# Mutating an antibody Fv against ribosomal protein eL18

The target, large ribosomal subunit protein eL18: MSSKTNPRLNDLIAELKSTSRETDADVWQDIADRLEKPRRTHAEVNLGRIERYAREEETVVVPGKVLGSGALQKNVTVAAVDFSSSAETKIDQVGETVPLEHVLEENPDGANVRVIR

The starting antibody Fv: VH: EVQLVESGGGLVQPGRSLRLSCTASGFTFRNAWMSWVRQAPGKGLEWVAEIRNKANNYHTEYAESVKGRFTISRDDSKSIVYLQMNSLRTEDTALYYCTRGRISGGSRSSHYFNAMKVWGKGTTVTVSS VL: DIQMTQSPSSVSASVGDRVTITCRASQSIRFYFNWYQQKPGKAPKLLIYAASFLRSGVPSRFSGSGSGTDFTLTISSLQPEDFASYFCQQEYSTPFTFGGGTKVEME

Here is the predicted structure of the unmutated complex.
């Protein structure tokens, strides 16, 4: 798998599936299935959408990339495959960005997770 | 723009005290975990102290080399972190950086990702006779 | 205290070279591990967090790997702006110790 395959992405997909099997949390399998699809179909979510749908102190999971349009005022943890520089900057002002792998380590059962796509 | 600006450094004699300040802007300071890191001339980085946010009861931690002599504190209304340095020694001579790590509303986990995403330019402390 | 043993202390390299820096923790720190870059006269800058995750804006020639006790920073093809000092740090438990640093300098 040449230019379309990222070893990190492949490892993440495998980790999502493994965690889903171990914990019976379907959310991780659903995310893995989305990420297995061609990259053009992965989520691209702006901050305005996160602001609309997230609740304070939730963990927001984006199965794809977070982009920087809009504003975010809520204190949320945002986990994604990738972040634009502007998104990372804006989120870090009010909450935090984390790699999606980190959420699997700290919250493998998927409690208090909101998927936004 | 996210920014940390340190001040209060200077030349002092051993045994004296100095108070550093770090003024923060561009992020929700009251929810941030803040730290001090120092770098002696020509040397590596040494973590000095951490102070967590109100949701974590302003918990503080210190490097062993400064325990009992240094006190980290914060004023959330002014967005300032302080480092009170008492009984200074020549080995405390360093450039002192203010850093910001995690912004969190609170936590139930014993381990946190807390990488130092923002650094100030530092303020120099020289302890010499 | 968790000691971080970083090696080498310096490396002489040319543009285009592959550079590998290692860091070993005195006990398992899982993935609570970061890499920082520091150019002369500047504050450190976070490159990689959670052992392997590039901060946004960091070039893809940088990669991090490892978990537990052994960690590696790789620069796949050194560029002129990469001549700097690199520091690892554990954040598993206080005190959050740094490695001794690696100076990457022009051959």

The site was a largely helical, acidic surface, with target E88, D92, E96, E101 and E105 surrounding packing spots at Q93, G95, P99 and H102. VH initially covered target D92 to E96 with CDR-H1 and CDR-H3, while VL met the residues on either side.

Antibody residues are marked VH or VL and numbered sequentially along each chain; unmarked residues are the target's. All structures and binding changes were computed predictions, unconfirmed by measurement. Each design was built on and compared with the best so far, called the reference.

Design 1. VH G106R + VL R55E ranked worse than the starting Fv. VH R106 only grazed E106, while VL position 55 went from an arginine near D92 to a glutamate close to E88. The pose shifted, forming some new contacts but losing aromatic packing on Q93, P99 and E105. Repulsion between the glutamates is a plausible cause, though neither mutation was tried alone.

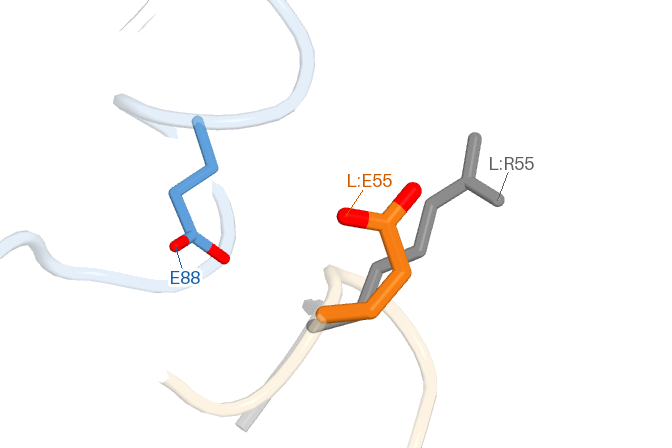
VL R55E near target E88, with the old binder laid onto the new pose, the old side chain gray, the new one orange and the target blue. Each close-up shows one of several predicted models, with close polar atoms joined by dashes; a bond that most other predictions lack is treated as absent in the text.

Design 2. VH F27I + VH R102F + VL F53P + VL S56F was predicted to diminish binding sharply. It removed rings that had rested on Q93, P99 and E101, the arginine paired with E96, and the serine hydrogen-bonded to S85. The variant could not be placed reliably, so its contacts were unknown and no single mutation could be blamed.

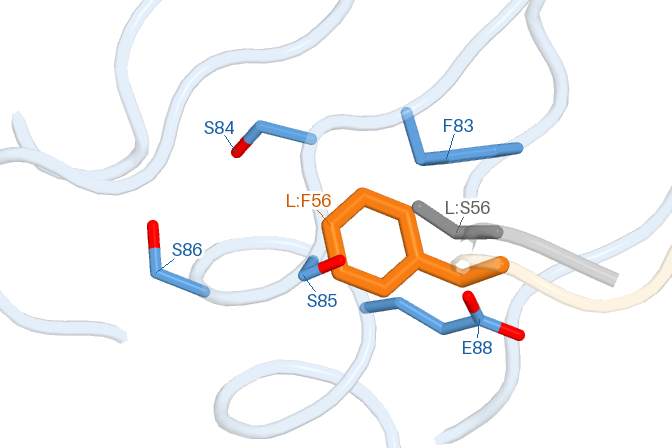
VL S56F near target F83 to S86 and E88, with the variant laid onto the earlier pose.

Design 3. VH T28E + VL F31W ranked about level with the reference and was not kept. VH E28 retained the backbone-to-backbone hydrogen bond with Q93, which needs no particular side chain, and traded threonine's additional bond for packing on V94. VL W31 merely brushed E101, whereas the phenylalanine had lain against H102 and E105.

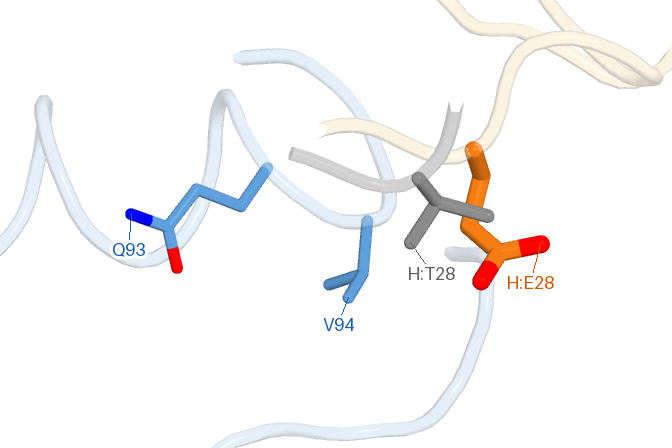
VH T28E with target Q93 and V94.

Design 4. VL E91D outperformed the starting Fv in silico and became the reference. The mutation shortened a CDR-L3 side chain while keeping its charge. Neither residue made steady contact with the target, so the contacts did not explain the gain.

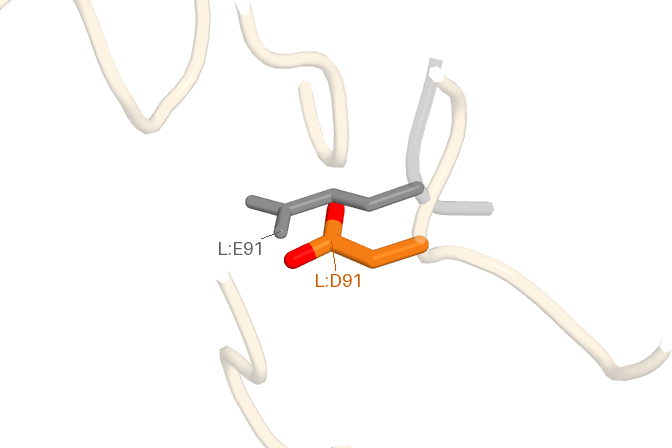
VL E91D, with no target residue close enough to draw.

Design 5. VH I103Y + VH S104L + VL F31L + VL F53T ranked far worse. In the reference, VH I103 had nestled against Q93, V94 and G95, with VH S104 skimming N75. The VL phenylalanines had together covered R8, P99, H102 and E105. Crowding at CDR-H3 or loss of the VL rings might have been responsible, but no dependable pose emerged to check either idea.

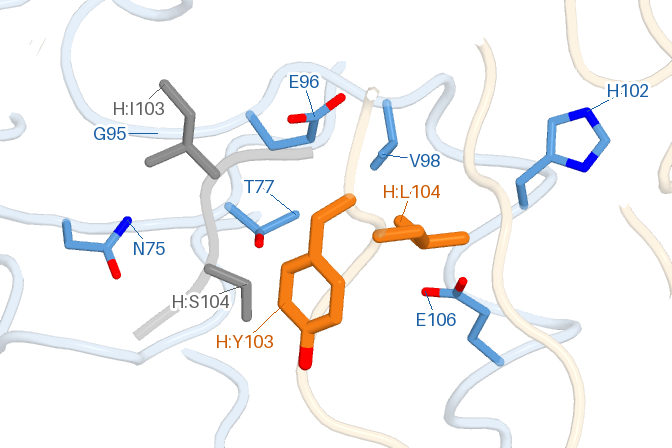
VH I103Y + VH S104L near target N75, G95 and E96, with the variant laid onto the earlier pose.

Design 6. VH H111R was predicted to be harmless but no improvement, and the reference stayed. The histidine had lightly touched E106, and the arginine found no lasting partner. A salt bridge from VH R102 to E106 also disappeared without evident cost.

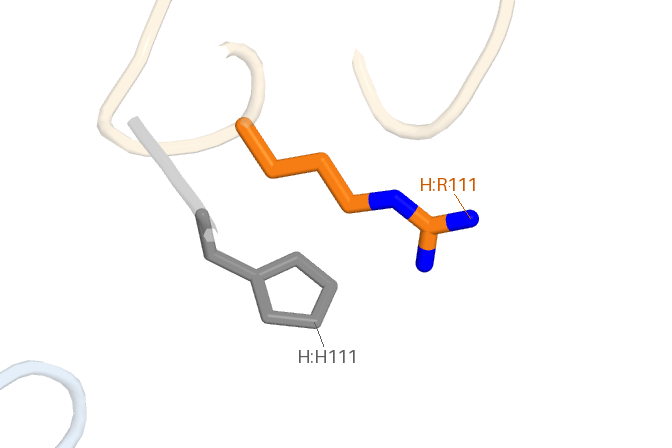
VH H111R, with no target residue within drawing range.

Design 7. VH R30S + VH R108S left the ranking essentially unchanged and was not carried forward. Neither position engaged the target steadily, before or after. Even against an acidic site, these unpaired positive charges seemed to contribute little.

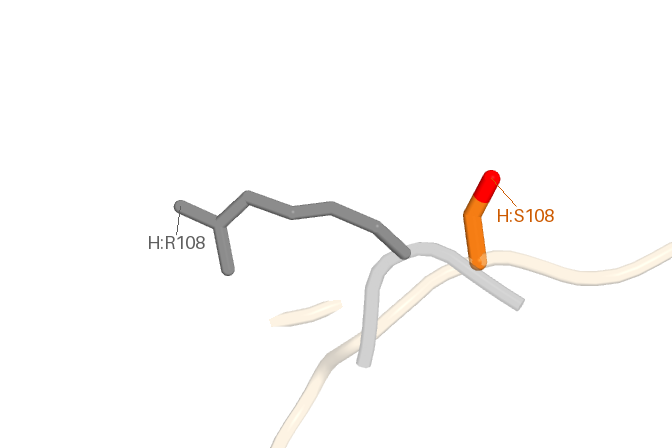
VH R108S, with no target residue near enough to show.

Design 8. VH F27I, this time alone, underperformed in silico. The phenylalanine had packed against Q93, which isoleucine scarcely reached. VH T28 lost a hydrogen bond to the Q93 backbone, and VH R100 switched its salt bridge from D92 to E96. The broad ring probably helped seat CDR-H1 in a way the smaller, branched side chain could not.

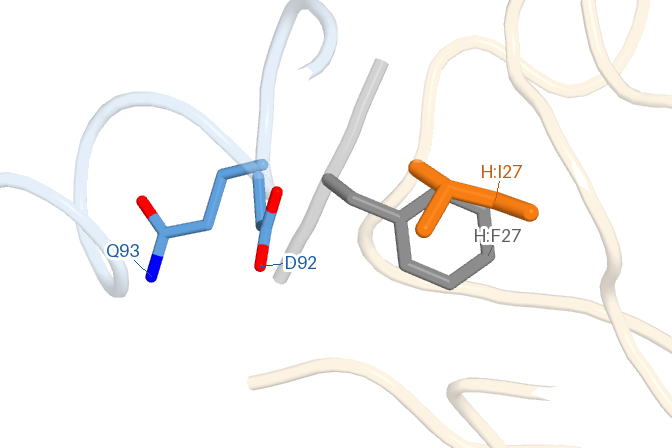
VH F27I with target D92 and Q93.

Design 9. VH K117R was predicted to be harmful. The lysine had paired with E96 in this reference; arginine instead paired with D92 and hydrogen-bonded to the T97 backbone, while VH I103 lost its backbone bond to E96. With charge conserved, the longer reach and wider tip of arginine may have suited this spot less well.

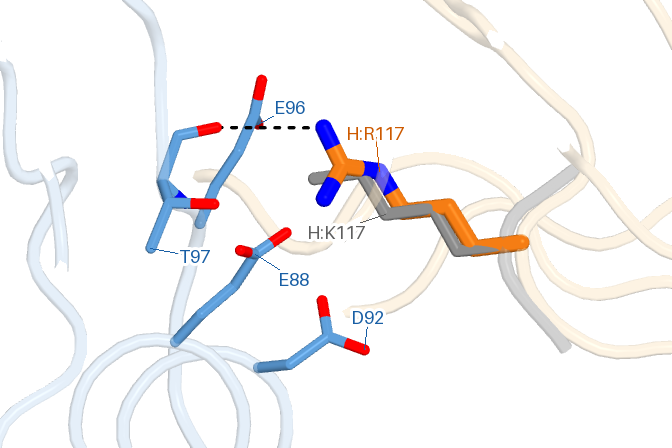
VH K117R among target E88, D92, E96 and T97.

Design 10. VH S107K + VH S109P + VH H111R + VH Y112P was predicted to boost binding and became the reference. VH position 107 stayed clear of the target, VH positions 109 and 111 still grazed E106, and VH position 112 lost its faint contact there. The VH I103 backbone bond to E96 also went, so contacts offered no clear explanation. The prolines may have stiffened CDR-H3, or the added charge may have complemented the acidic surface, although VH H111R alone had made no difference.

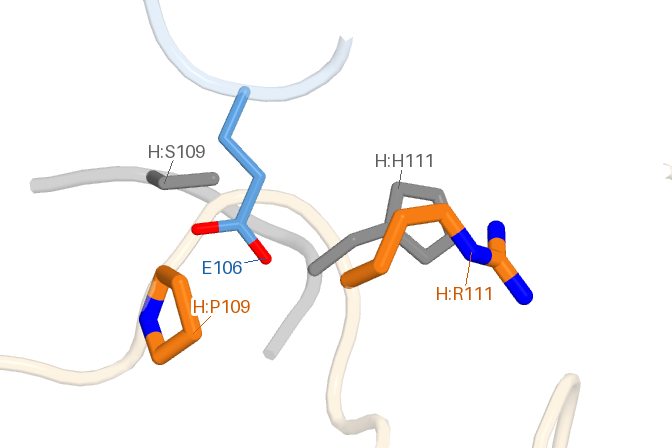
VH S109P + VH H111R beside target E106.

Design 11. VH I103G + VH G106S + VH R108D + VH P109S ranked worse. Glycine kept only glancing contacts where VH I103 had packed along Q93 to G95 and made a backbone bond to N75. VH S106 remained peripheral, VH D108 had no steady partner, and VH S109 settled against E106. New hydrogen bonds formed from VH N31 and VH R100, but the latter lost its D92 salt bridge. Lost packing, a looser loop and the charge reversal could each have contributed.

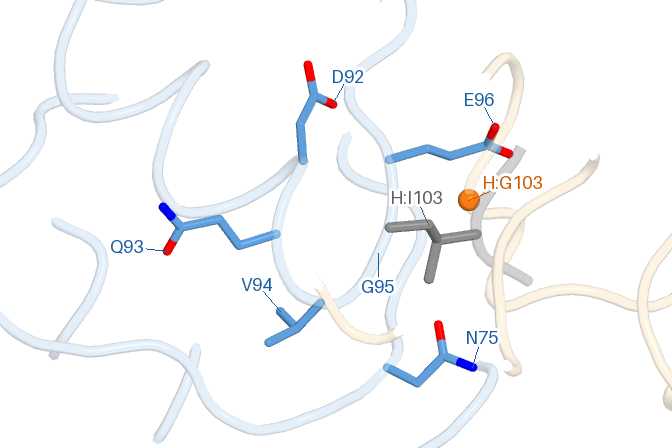
VH I103G with target N75 and D92 to E96.

Design 12. VL S56I was predicted to diminish binding. Isoleucine packed on S85 and E88 but lacked the backbone hydrogen bond that serine had made to E88. Nearby, VL R55 lost its salt bridge to E88 and VL F53 left R8. A small polar residue seemed to fit this edge better than a bulky hydrophobic one.

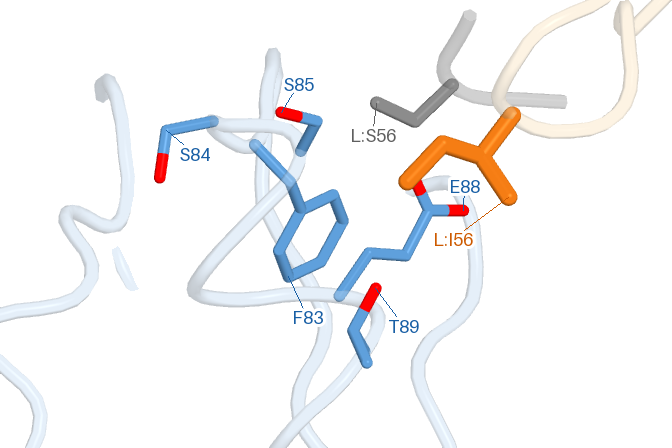
VL S56I near target S85, E88 and T89.

Design 13. VH S110V + VL F31K ranked better and became the reference. The old residues had only brushed E106 and E105, respectively, and neither replacement held a steady contact, leaving the gain unexplained. Longer-range attraction between the lysine and the acidic helix was one possibility. The VL R55 and VL F53 contacts lost in design 12 vanished here too, suggesting that the earlier penalty arose at VL position 56 itself.

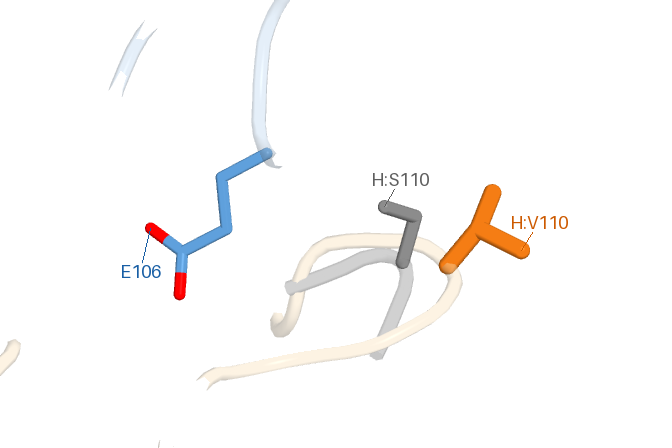
VH S110V near target E106.

Design 14. VH R102Y underperformed the reference in silico. Tyrosine preserved the packing on E96 but could not replace arginine's salt bridges to E96 and E106, and VH R100 lost its bridge to D92. Gains elsewhere, including a VH I103 backbone bond to E96, apparently did not make up for the missing charge.

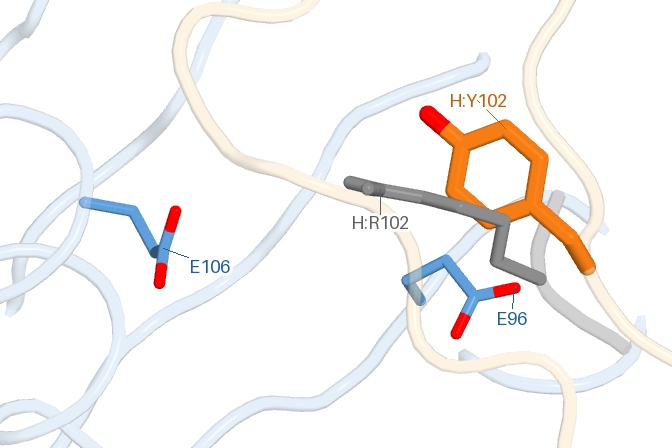
VH R102Y with target E96 and E106.

The best overall was design 13, which carried VH S107K + VH S109P + VH S110V + VH H111R + VH Y112P + VL F31K + VL E91D. It ranked far better than the start, and its interface was predicted with moderate confidence.

Its sequence: VH: EVQLVESGGGLVQPGRSLRLSCTASGFTFRNAWMSWVRQAPGKGLEWVAEIRNKANNYHTEYAESVKGRFTISRDDSKSIVYLQMNSLRTEDTALYYCTRGRISGGKRPVRPFNAMKVWGKGTTVTVSS VL: DIQMTQSPSSVSASVGDRVTITCRASQSIRKYFNWYQQKPGKAPKLLIYAASFLRSGVPSRFSGSGSGTDFTLTISSLQPEDFASYFCQQDYSTPFTFGGGTKVEME

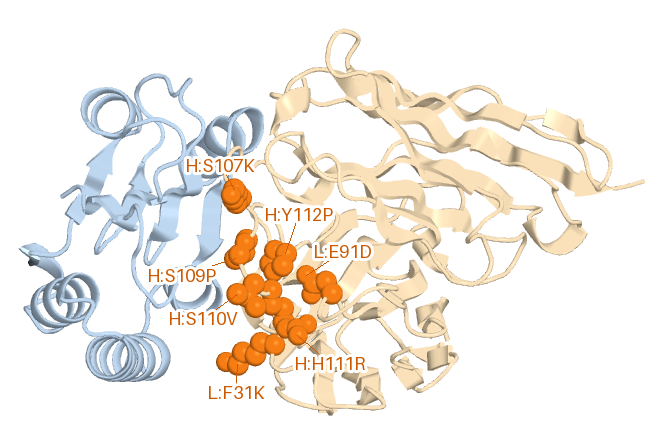
The final complex, with the target pale blue, the Fv pale orange and the side chains that differ from the start as orange spheres.

The predictions favored positive side chains that met the target's acids directly: VH R102 at E96 and E106, VL R30 at E105, and VH R100, VH K117 and VL R55 around D92. Packing came from VH F27 on Q93, VH I103 on G95, VH F113 on H102, and VL Y49 and VL F53 on P99. Single mutations supported an aromatic ring at VH 27, arginine at VH 102, lysine at VH 117 and a small polar residue at VL 56; the other roles rested on modelled contacts or combined mutations.

The changes to avoid were those that stripped this packing or charge pairing, and probably any that placed an acid beside E88. The predicted gains came from keeping the main contacting residues and altering loop positions with little or no direct contact.